# Substitutions in a minibinder against the LytS histidine kinase domain

A phenylalanine sits amid the helical binding site on the histidine kinase domain of sensor protein LytS from Oceanobacillus iheyensis, and both helices of a 63-residue minibinder touch it.

Target sequence: ISGLEAEKMKKLLKEAKMRNLQAQINPHFLFNTFHLIHSLLRVDAEKARHILVQLSQFMRANLKIASESLVPLHKELEHLQAYLEIVQARFPDQISTSIHVDDYLLDIEIPPATLQPLVENSIQHGLSLSTSKGILTINITKTDNNVSIVLLDNGQGFEEKLLPILGKKPLHQNENKGNGIALYNINQRLISLLGEDSQLHIQNTDKGSMVQFILPYRN

Starting binder: DLKEFFELAAEAYEFFQEQAKLQLGPDFDLEKPTGPLGEQYAEFDRQHKAMVAEARREYKEQQ

This is the structural model for those sequences.
């Protein structure tokens, strides 16, 4: 195989891997959601129906997302909101979420399946605390020539020794069960599609953790 | 309405099958699951079928 043919094959394989990662859903989320629906059928049929509709919306959005490089922000937020409705139904009164975004930013383009896995990561790893209500806040604001997306949680945060490499290296079996791999994959997609200026910035805060990135915006 | 429930349940099952193929490969067989993830998908298949069967029994009893 010539050098040019090998390079083309490597690019096609990378693109296929990226689409595959875009489409994947945590199977525990699916299992737990269907279990919840089944348990509610006899005791609260209206809530069971609502959750089923939310799961259907989530699944349809996921299928569409697998085929696209960029989507309007409002589509990503719809996918995320469907996910959050289900999470809040599974953990009633344990997690509070809020999303703050100016309406004129809803049509900007974002790589699909960016916000949902970041939120999932925050819930599974950062908000698994047992002592107080979890709080997840997403702030989407315009800066001079960019859109800033900041995810804040009040969870346990990340291990300090891992902070310099989170999102920059695929972390293996010695780490928080794929938490580092998910952040790495998201970061690589952001860099590949939008450039290095859009990379993830991850840090601990006094009360939890913060994940931040930017999207390019002109006018 | 239970008609809408059964339609959505069928849609969810199709989505589940696509997710299994994406994560485990197109040749994954629910009757011969391999590895921890394969066992999880096999368990979901059993639970989903049980859920639909229970819902159908309840619908039939109400008629």
């Amino acid at each position: 195989i010539s050098g040019l043919e090998a390079e083309k094959m490597k690019k096609l394989l990378k693109e296929a891997k990226m689409r595959n990662l875009q489409a994947q859903i945590n199977p525990h989320f699916l299992f737990n959601t269907f279990h919840l629906i089944h348990s509610l059928l006899r005791v609260d049929a209206e809530k069971a129906r609502h959750i089923l509709v939310q799961l259907s919306q989530f699944m349809r959005a996921n299928l569409k997302i697998a085929s696209e490089s960029l989507v309007p922000l409002h589509k990503e937020l719809e996918h995320l909101q469907a996910y959050l409705e289900i999470v809040q139904a599974r953990f009633p009164d344990q997690i509070s979420t809020s999303i703050h975004v100016d309406d004129y930013l809803l049509d900007i383009e974002i790589p699909p399946a960016t916000l949902q896995p970041l939120v999932e990561n925050s819930i599974q790893h950062g908000l698994s605390l047992s002592t107080s209500k979890g709080i997840l806040t997403i702030n989407i604001t315009k800066t001079d020539n960019n859109v800033s997306i900041v995810l804040l949680d009040n969870g346990q945060g990340f291990e300090e020794k891992l902070l310099p490499i989170l999102g920059k290296k695929p972390l293996h079996q010695n780490e928080n069960k794929g938490n580092g791999i998910a952040l790495y994959n998201i970061n690589q997609r952001l860099i590949s599609l939008l450039g290095e200026d859009s990379q993830l910035h991850i840090q601990n805060t006094d009360k939890g953790s913060m994940v931040q990135f930017i999207l390019p915006y002109r006018n | 309405d239970l008609k809408e429930f059964f339609e959505l349940a069928a849609e969810a099952y199709e989505f589940f099958q696509e997710q299994a193929k994406l994560q485990l490969g197109p040749d994954f067989d629910l009757e011969k699951p391999t590895g921890p993830l394969g066992e999880q998908y096999a368990e979901f298949d059993r639970q989903h079928k049980a859920m639909v069967a229970e819902a159908r029994r309840e619908y039939k009893e109400q008629q």

That residue is target F34, part of a hydrophobic surface that includes L30, F31, I37, L52 and M59. The site also has arginines R42, R49 and R60, and a loop at Q24 and I25. Each variant is compared with the parent, the best design up to that point. All structures and outcomes here are computed, and none has been confirmed by experiment.

1. Introduced into the starting binder, E4D+E54Q produces essentially no change in predicted binding. The shorter aspartate gives up the salt bridge from binder E4 to target R49, and Q54 loses the glancing contact that E54 has with target H38. Neither interaction appears to matter much in this pose. The starting binder remains the parent.

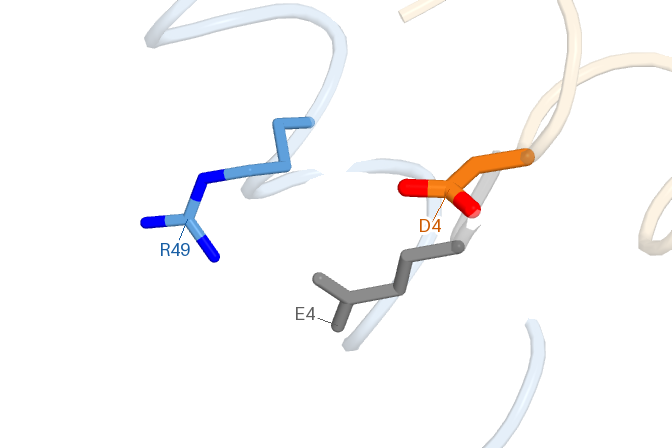
E4D beside target R49, with the old side chain in gray, the new one in orange and the target residue in blue. Each close-up shows one of several predicted models, with close polar atoms joined by dashes; the description keeps to bonds found in a majority of the models.

2. The sequence containing Q40N+H48G is predicted to bind more loosely. In the parent, binder Q40 hydrogen-bonds to target H28, and binder H48 rests against target F34. The variant cannot be placed reliably, so its contacts are unknown. Asparagine has less reach and glycine may destabilize helix 2, but their effects cannot be separated.

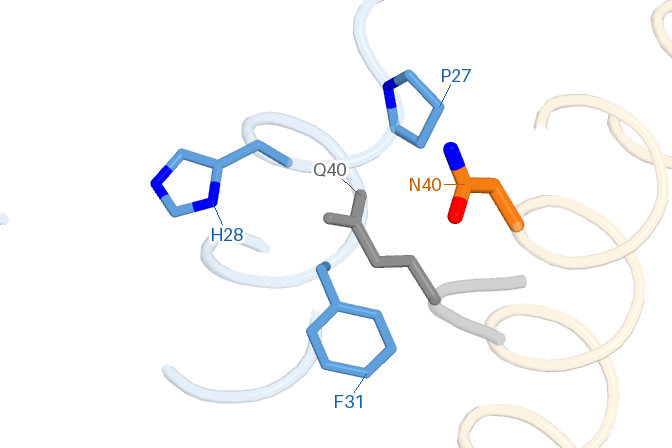
Q40N with target P27, H28 and F31.

3. Once F15L is in the sequence, modelled affinity is far higher. In helix 1, F15 touches target I25, L30, M59 and L63, whereas L15 lies against S56, M59 and R60. The pose shifts, bringing binder F5 to target A48, L8 to R49 and E18 to L63, while binder A12 leaves target M59 and M51 leaves F34. The smaller side chain plausibly lets the whole helix seat better. This variant becomes the parent.

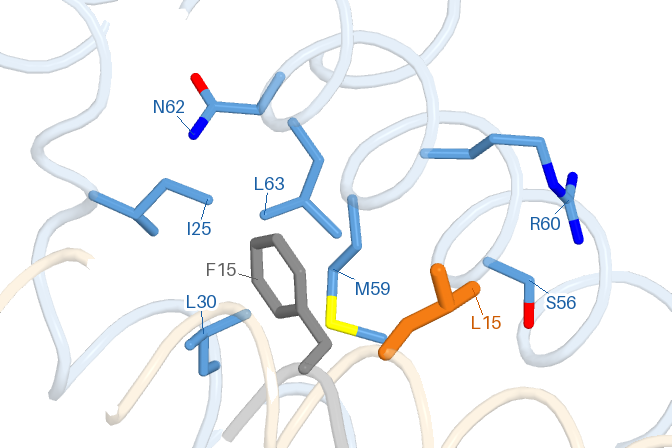
F15L among target I25, L30, S56, M59, R60 and L63.

4. With Y41A, predicted binding is greatly diminished. Binder Y41, in helix 2, covers target P27, and alanine keeps no lasting contact. Aromatic rings stack well on proline, so losing the ring is the likely cause. New contacts elsewhere, including binder F44 with target L30, do not compensate.

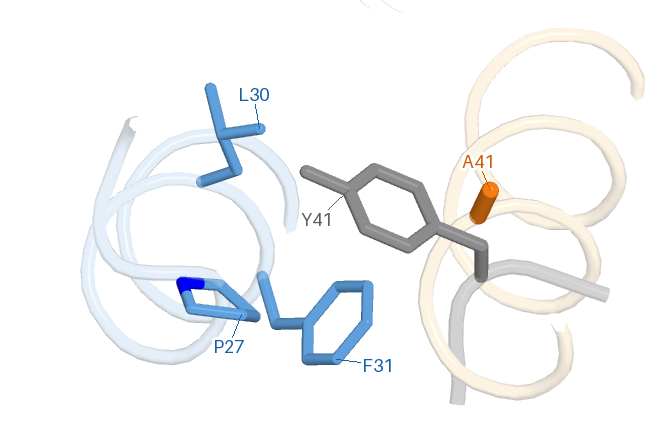
Y41A with target P27, L30 and F31.

5. For Q40L, binding is expected to fall sharply. Binder Q40 touches target F31 in this parent, while leucine turns to target P27, and binder Y41 loses its own contact with that proline. Leucine may be displacing a neighbor better suited to the spot.

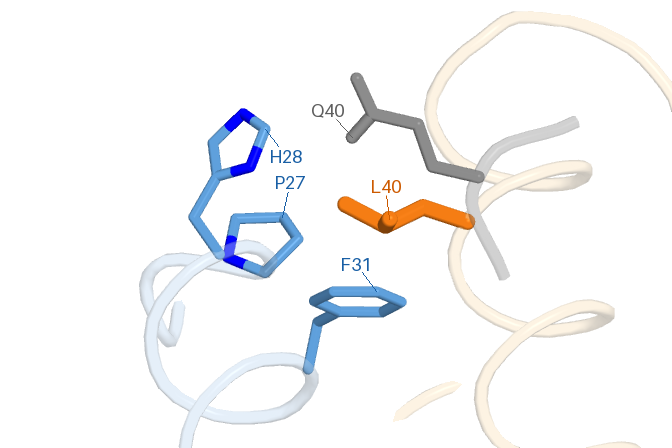
Q40L with target P27, H28 and F31.

6. The prediction for E18Q+L37A is that binding is far down. Binder Q18 only grazes target L63, which E18 rests against, and A37 loses the leucine's contact with target P27. The hydrogen bond from binder Q19 to target N62 also goes. Uncovering the proline is a plausible cost, although either substitution could be responsible.

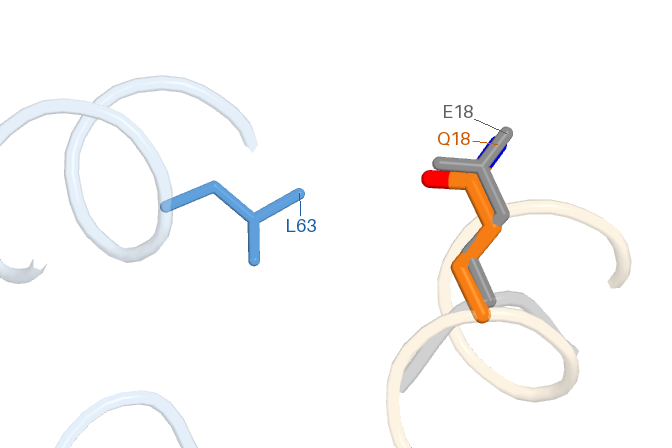
E18Q beside target L63, with the old binder laid onto the new pose.

7. Introduced into the parent, Q23N+Y41F produces a gain in predicted binding. Binder N23 keeps the glutamine's contact with target Q24 and its hydrogen bond to the I25 backbone. F41 stays on target P27 and also reaches F31, a nonpolar setting that may suit a ring without a hydroxyl. Binder F16 now meets target F34, and binder H48 hydrogen-bonds to target H38. Neither substitution can be credited alone, and both are carried forward.

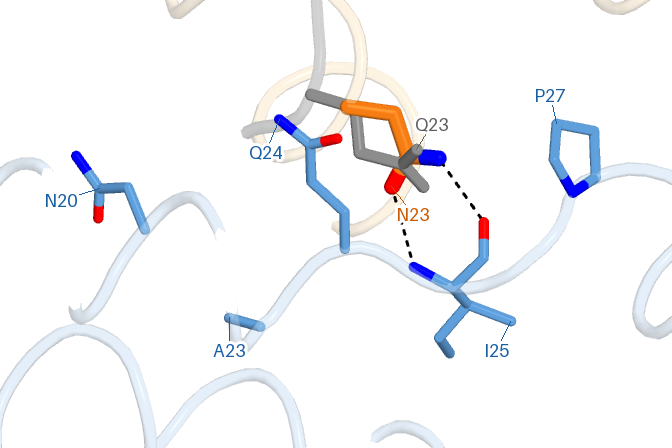
Q23N with target N20, A23, Q24, I25 and P27.

8. The sequence containing E58V is modelled as binding more loosely. Binder E58, late in helix 2, forms a salt bridge with target R42. Valine still touches the arginine but cannot pair with its charge, which probably accounts for some of the loss. Binder A12 and F16 also come away from target F34.

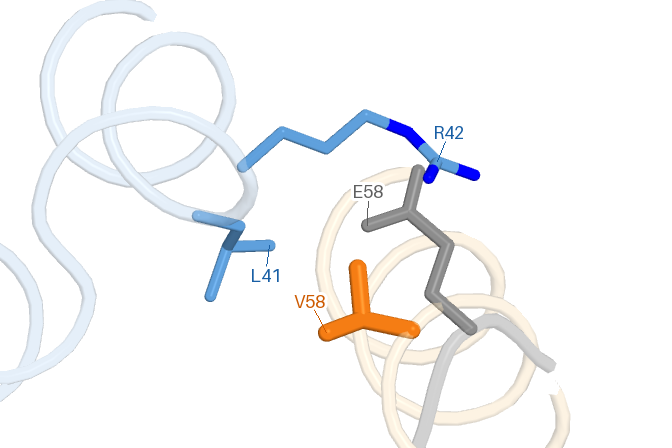
E58V near target L41 and R42, with the old binder laid onto the new pose.

9. Once N23D is in the sequence, predicted affinity is lower. Aspartate stays against target Q24 but loses the hydrogen bond to the I25 backbone. Glutamine and asparagine both make that bond, and both have an amide NH2 that aspartate lacks, suggesting that the loop needs a donor here.

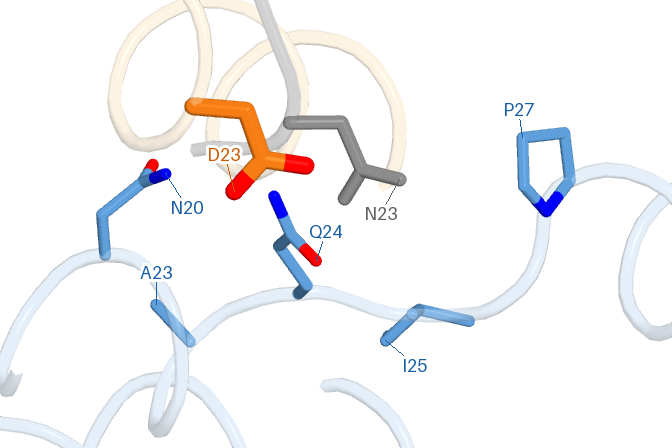
N23D with target N20, A23, Q24, I25 and P27.

10. With L37K, computed binding is diminished. Binder L37 lies against target P27, whereas lysine finds no stable partner. Together with the earlier variant containing L37A, this points to a preference for a sizeable nonpolar side chain beside the proline.

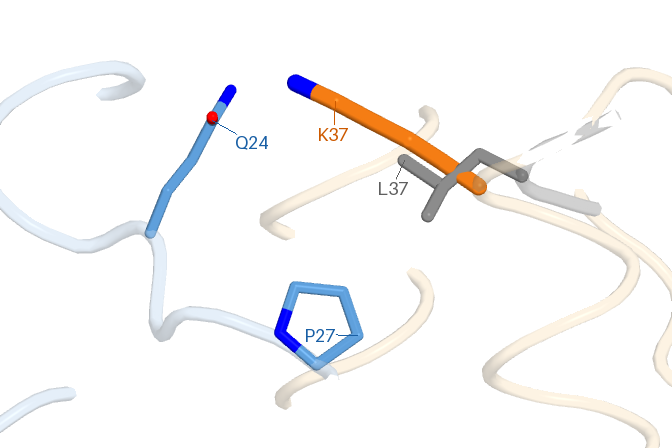
L37K with target Q24 and P27.

11. For H48F, binding is expected to hold about level. Phenylalanine keeps the histidine's contact with target F34 but no longer touches or hydrogen-bonds to H38. Either ring seems adequate against F34, though gains elsewhere, such as binder F41 with target L30, may offset the lost bond. The parent keeps H48.

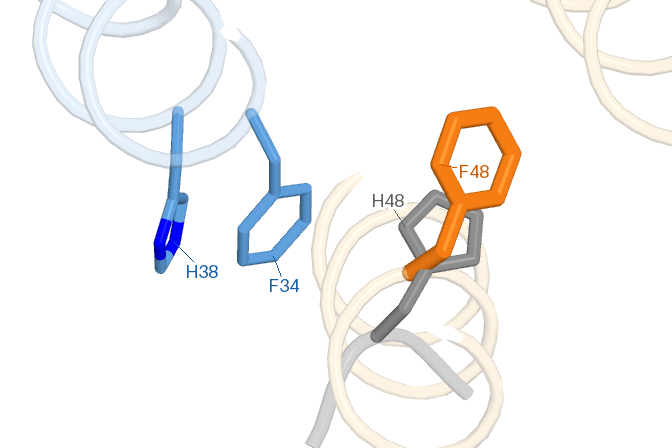
H48F with target F34 and H38.

12. The prediction for F5W is that binding is down. Binder F5, early in helix 1, nestles among target I37, L41, A48 and L52. Tryptophan retains L41 and L52 but exchanges I37 and A48 for R49. The larger ring probably fits this hydrophobic patch less well.

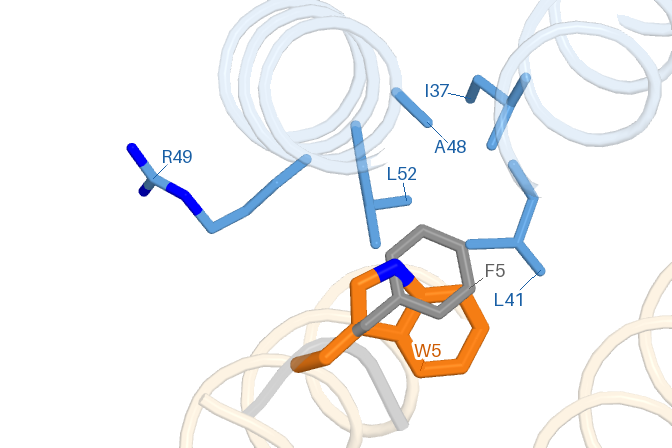
F5W among target I37, L41, A48, R49 and L52.

13. Introduced into the parent, E11L produces a large loss in predicted binding. Binder E11 forms a salt bridge with target R60, which leucine cannot do. That charge pair may help position helix 1, but the variant's placement is too uncertain to show what happens to the other contacts.

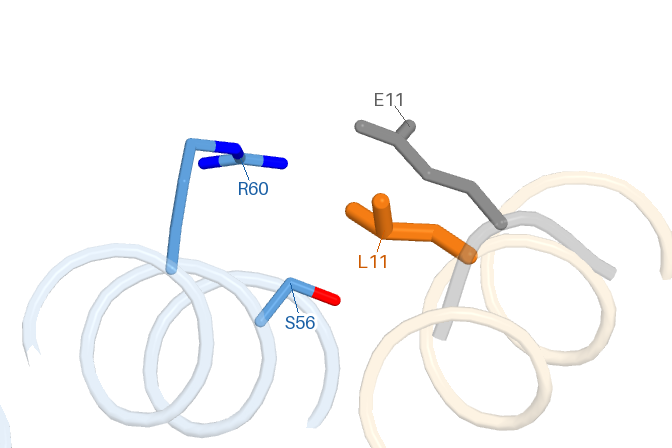
E11L near target S56 and R60, with the variant laid onto the earlier design's pose.

14. The sequence containing E54W is predicted to bind more loosely. In this parent, binder E54 has a salt bridge to target R42. Tryptophan instead leans on L41 and R42, and binder L15 loses target S56 and R60. Lost charge and added bulk could both contribute. The earlier tolerance of E4D+E54Q fits this, since E54 has no such bridge in the starting pose.

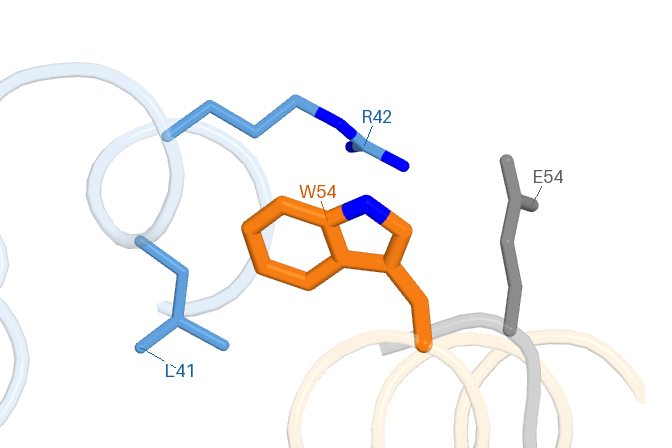
E54W with target L41 and R42.

15. Once Q19I is in the sequence, modelled affinity is far lower. Binder Q19 hydrogen-bonds to the backbone of target A23 and touches I25. Isoleucine reaches I25, M59 and L63 but cannot make that bond, and binder N23 loses its bond to the I25 backbone too. Extra hydrophobic contact appears to be a poor trade for these polar anchors.

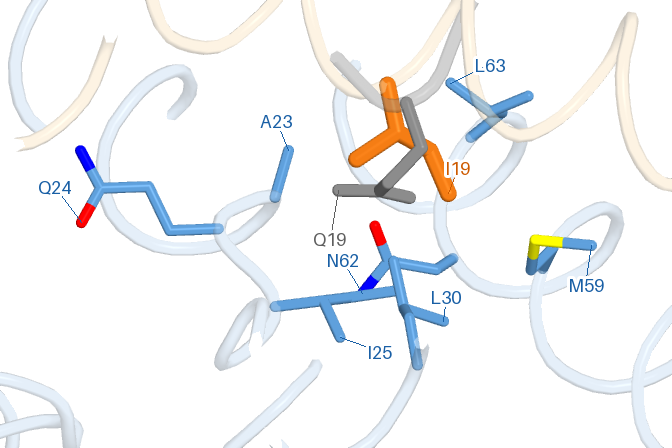
Q19I among target A23, Q24, I25, M59 and L63.

16. With E58W, predicted binding is diminished. Tryptophan lies against target R42 in place of the salt bridge, and binder A12 and F16 again leave target F34. Since both a small and a large hydrophobic residue lose ground here, the missing charge is a likelier explanation than size.

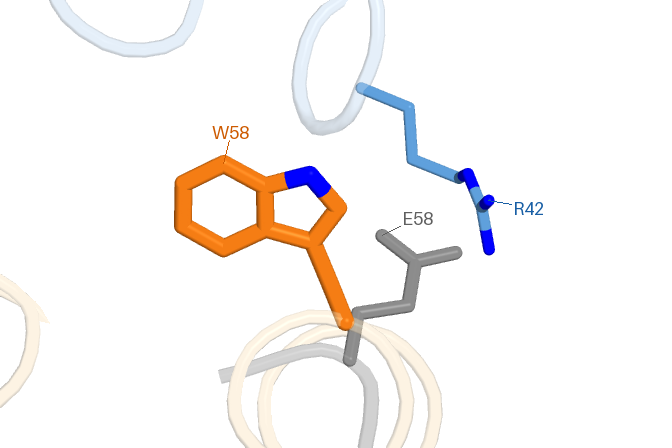
E58W beside target R42, with the old binder laid onto the new pose.

17. For F44A, binding is expected to rise. Binder F44, in helix 2, touches target F31, F34 and H35, while alanine sits against L30 and F31. Binder L22 gains target A23 and Q24, and binder Q40 gains P27, although binder A12 loses F34 and L52. Removing the ring may let the binder settle toward the loop, but the contacts alone do not clearly explain the gain. This variant becomes the parent.

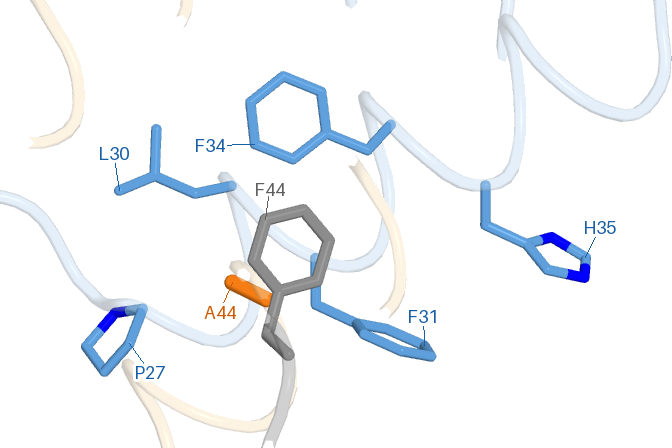
F44A among target P27, L30, F31, F34 and H35.

18. The prediction for L15W+M51F is that binding is down. Binder W15 spreads over target I25, L30, F58, M59, N62 and L63 but leaves S56 and R60, and binder E18 and L22 lose L63. F51 touches target F34, I37 and H38, just as methionine does. Crowding at position 15 would agree with the advantage of leucine over phenylalanine, though a cost from M51F cannot be excluded.

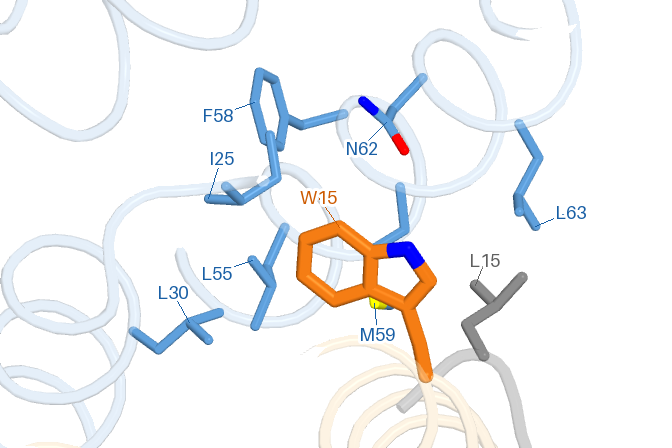
L15W among target I25, L30, F58, M59, N62 and L63.

The best design overall is variant 17, which carries F15L+Q23N+Y41F+F44A. It is predicted to bind far better than the starting binder, and its interface is modelled with confidence.

Final binder: DLKEFFELAAEAYELFQEQAKLNLGPDFDLEKPTGPLGEQFAEADRQHKAMVAEARREYKEQQ

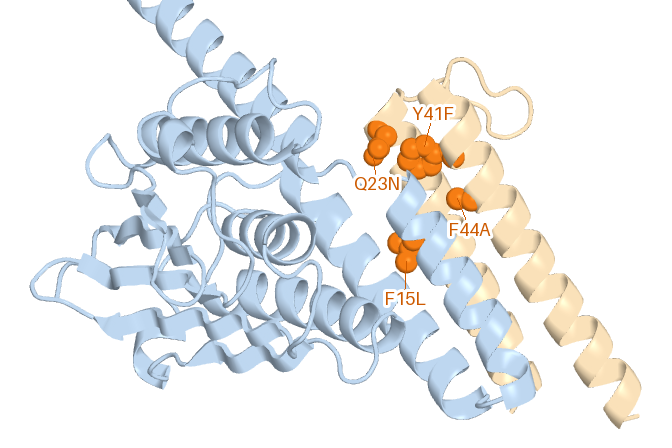
The whole final complex, with the target in pale blue, the binder in pale orange and side chains that differ from the start as orange spheres.

Along helix 1, the predictions favor hydrophobic side chains of matched size, supported by specific polar contacts. Binder F5 suits the patch formed by target I37, L41 and L52, L15 suits the surface around target M59, and E11 supplies a negative charge for target R60. Toward the loop, positions 19 and 23 do best with amides that can hydrogen-bond to the target backbone at A23 and I25.

Along helix 2, they favor covering target P27 with leucine at 37 and an aromatic ring at 41, while keeping glutamine at 40 and a small residue at 44. Target F34 is met by binder F16, Q47, H48 and M51, and position 48 accepts histidine or phenylalanine. Acidic residues are preferred near target R42: in the final model, binder E54 and E61 form the salt bridges, with E58 resting against the same arginine.

The predictions argue against a larger ring at 5, aromatic bulk at 15 or 44, aspartate at 23, lysine at 37 and alanine at 41. They also disfavor hydrophobic replacements for the glutamines at 19 and 40, or for the glutamates facing target R42 and R60.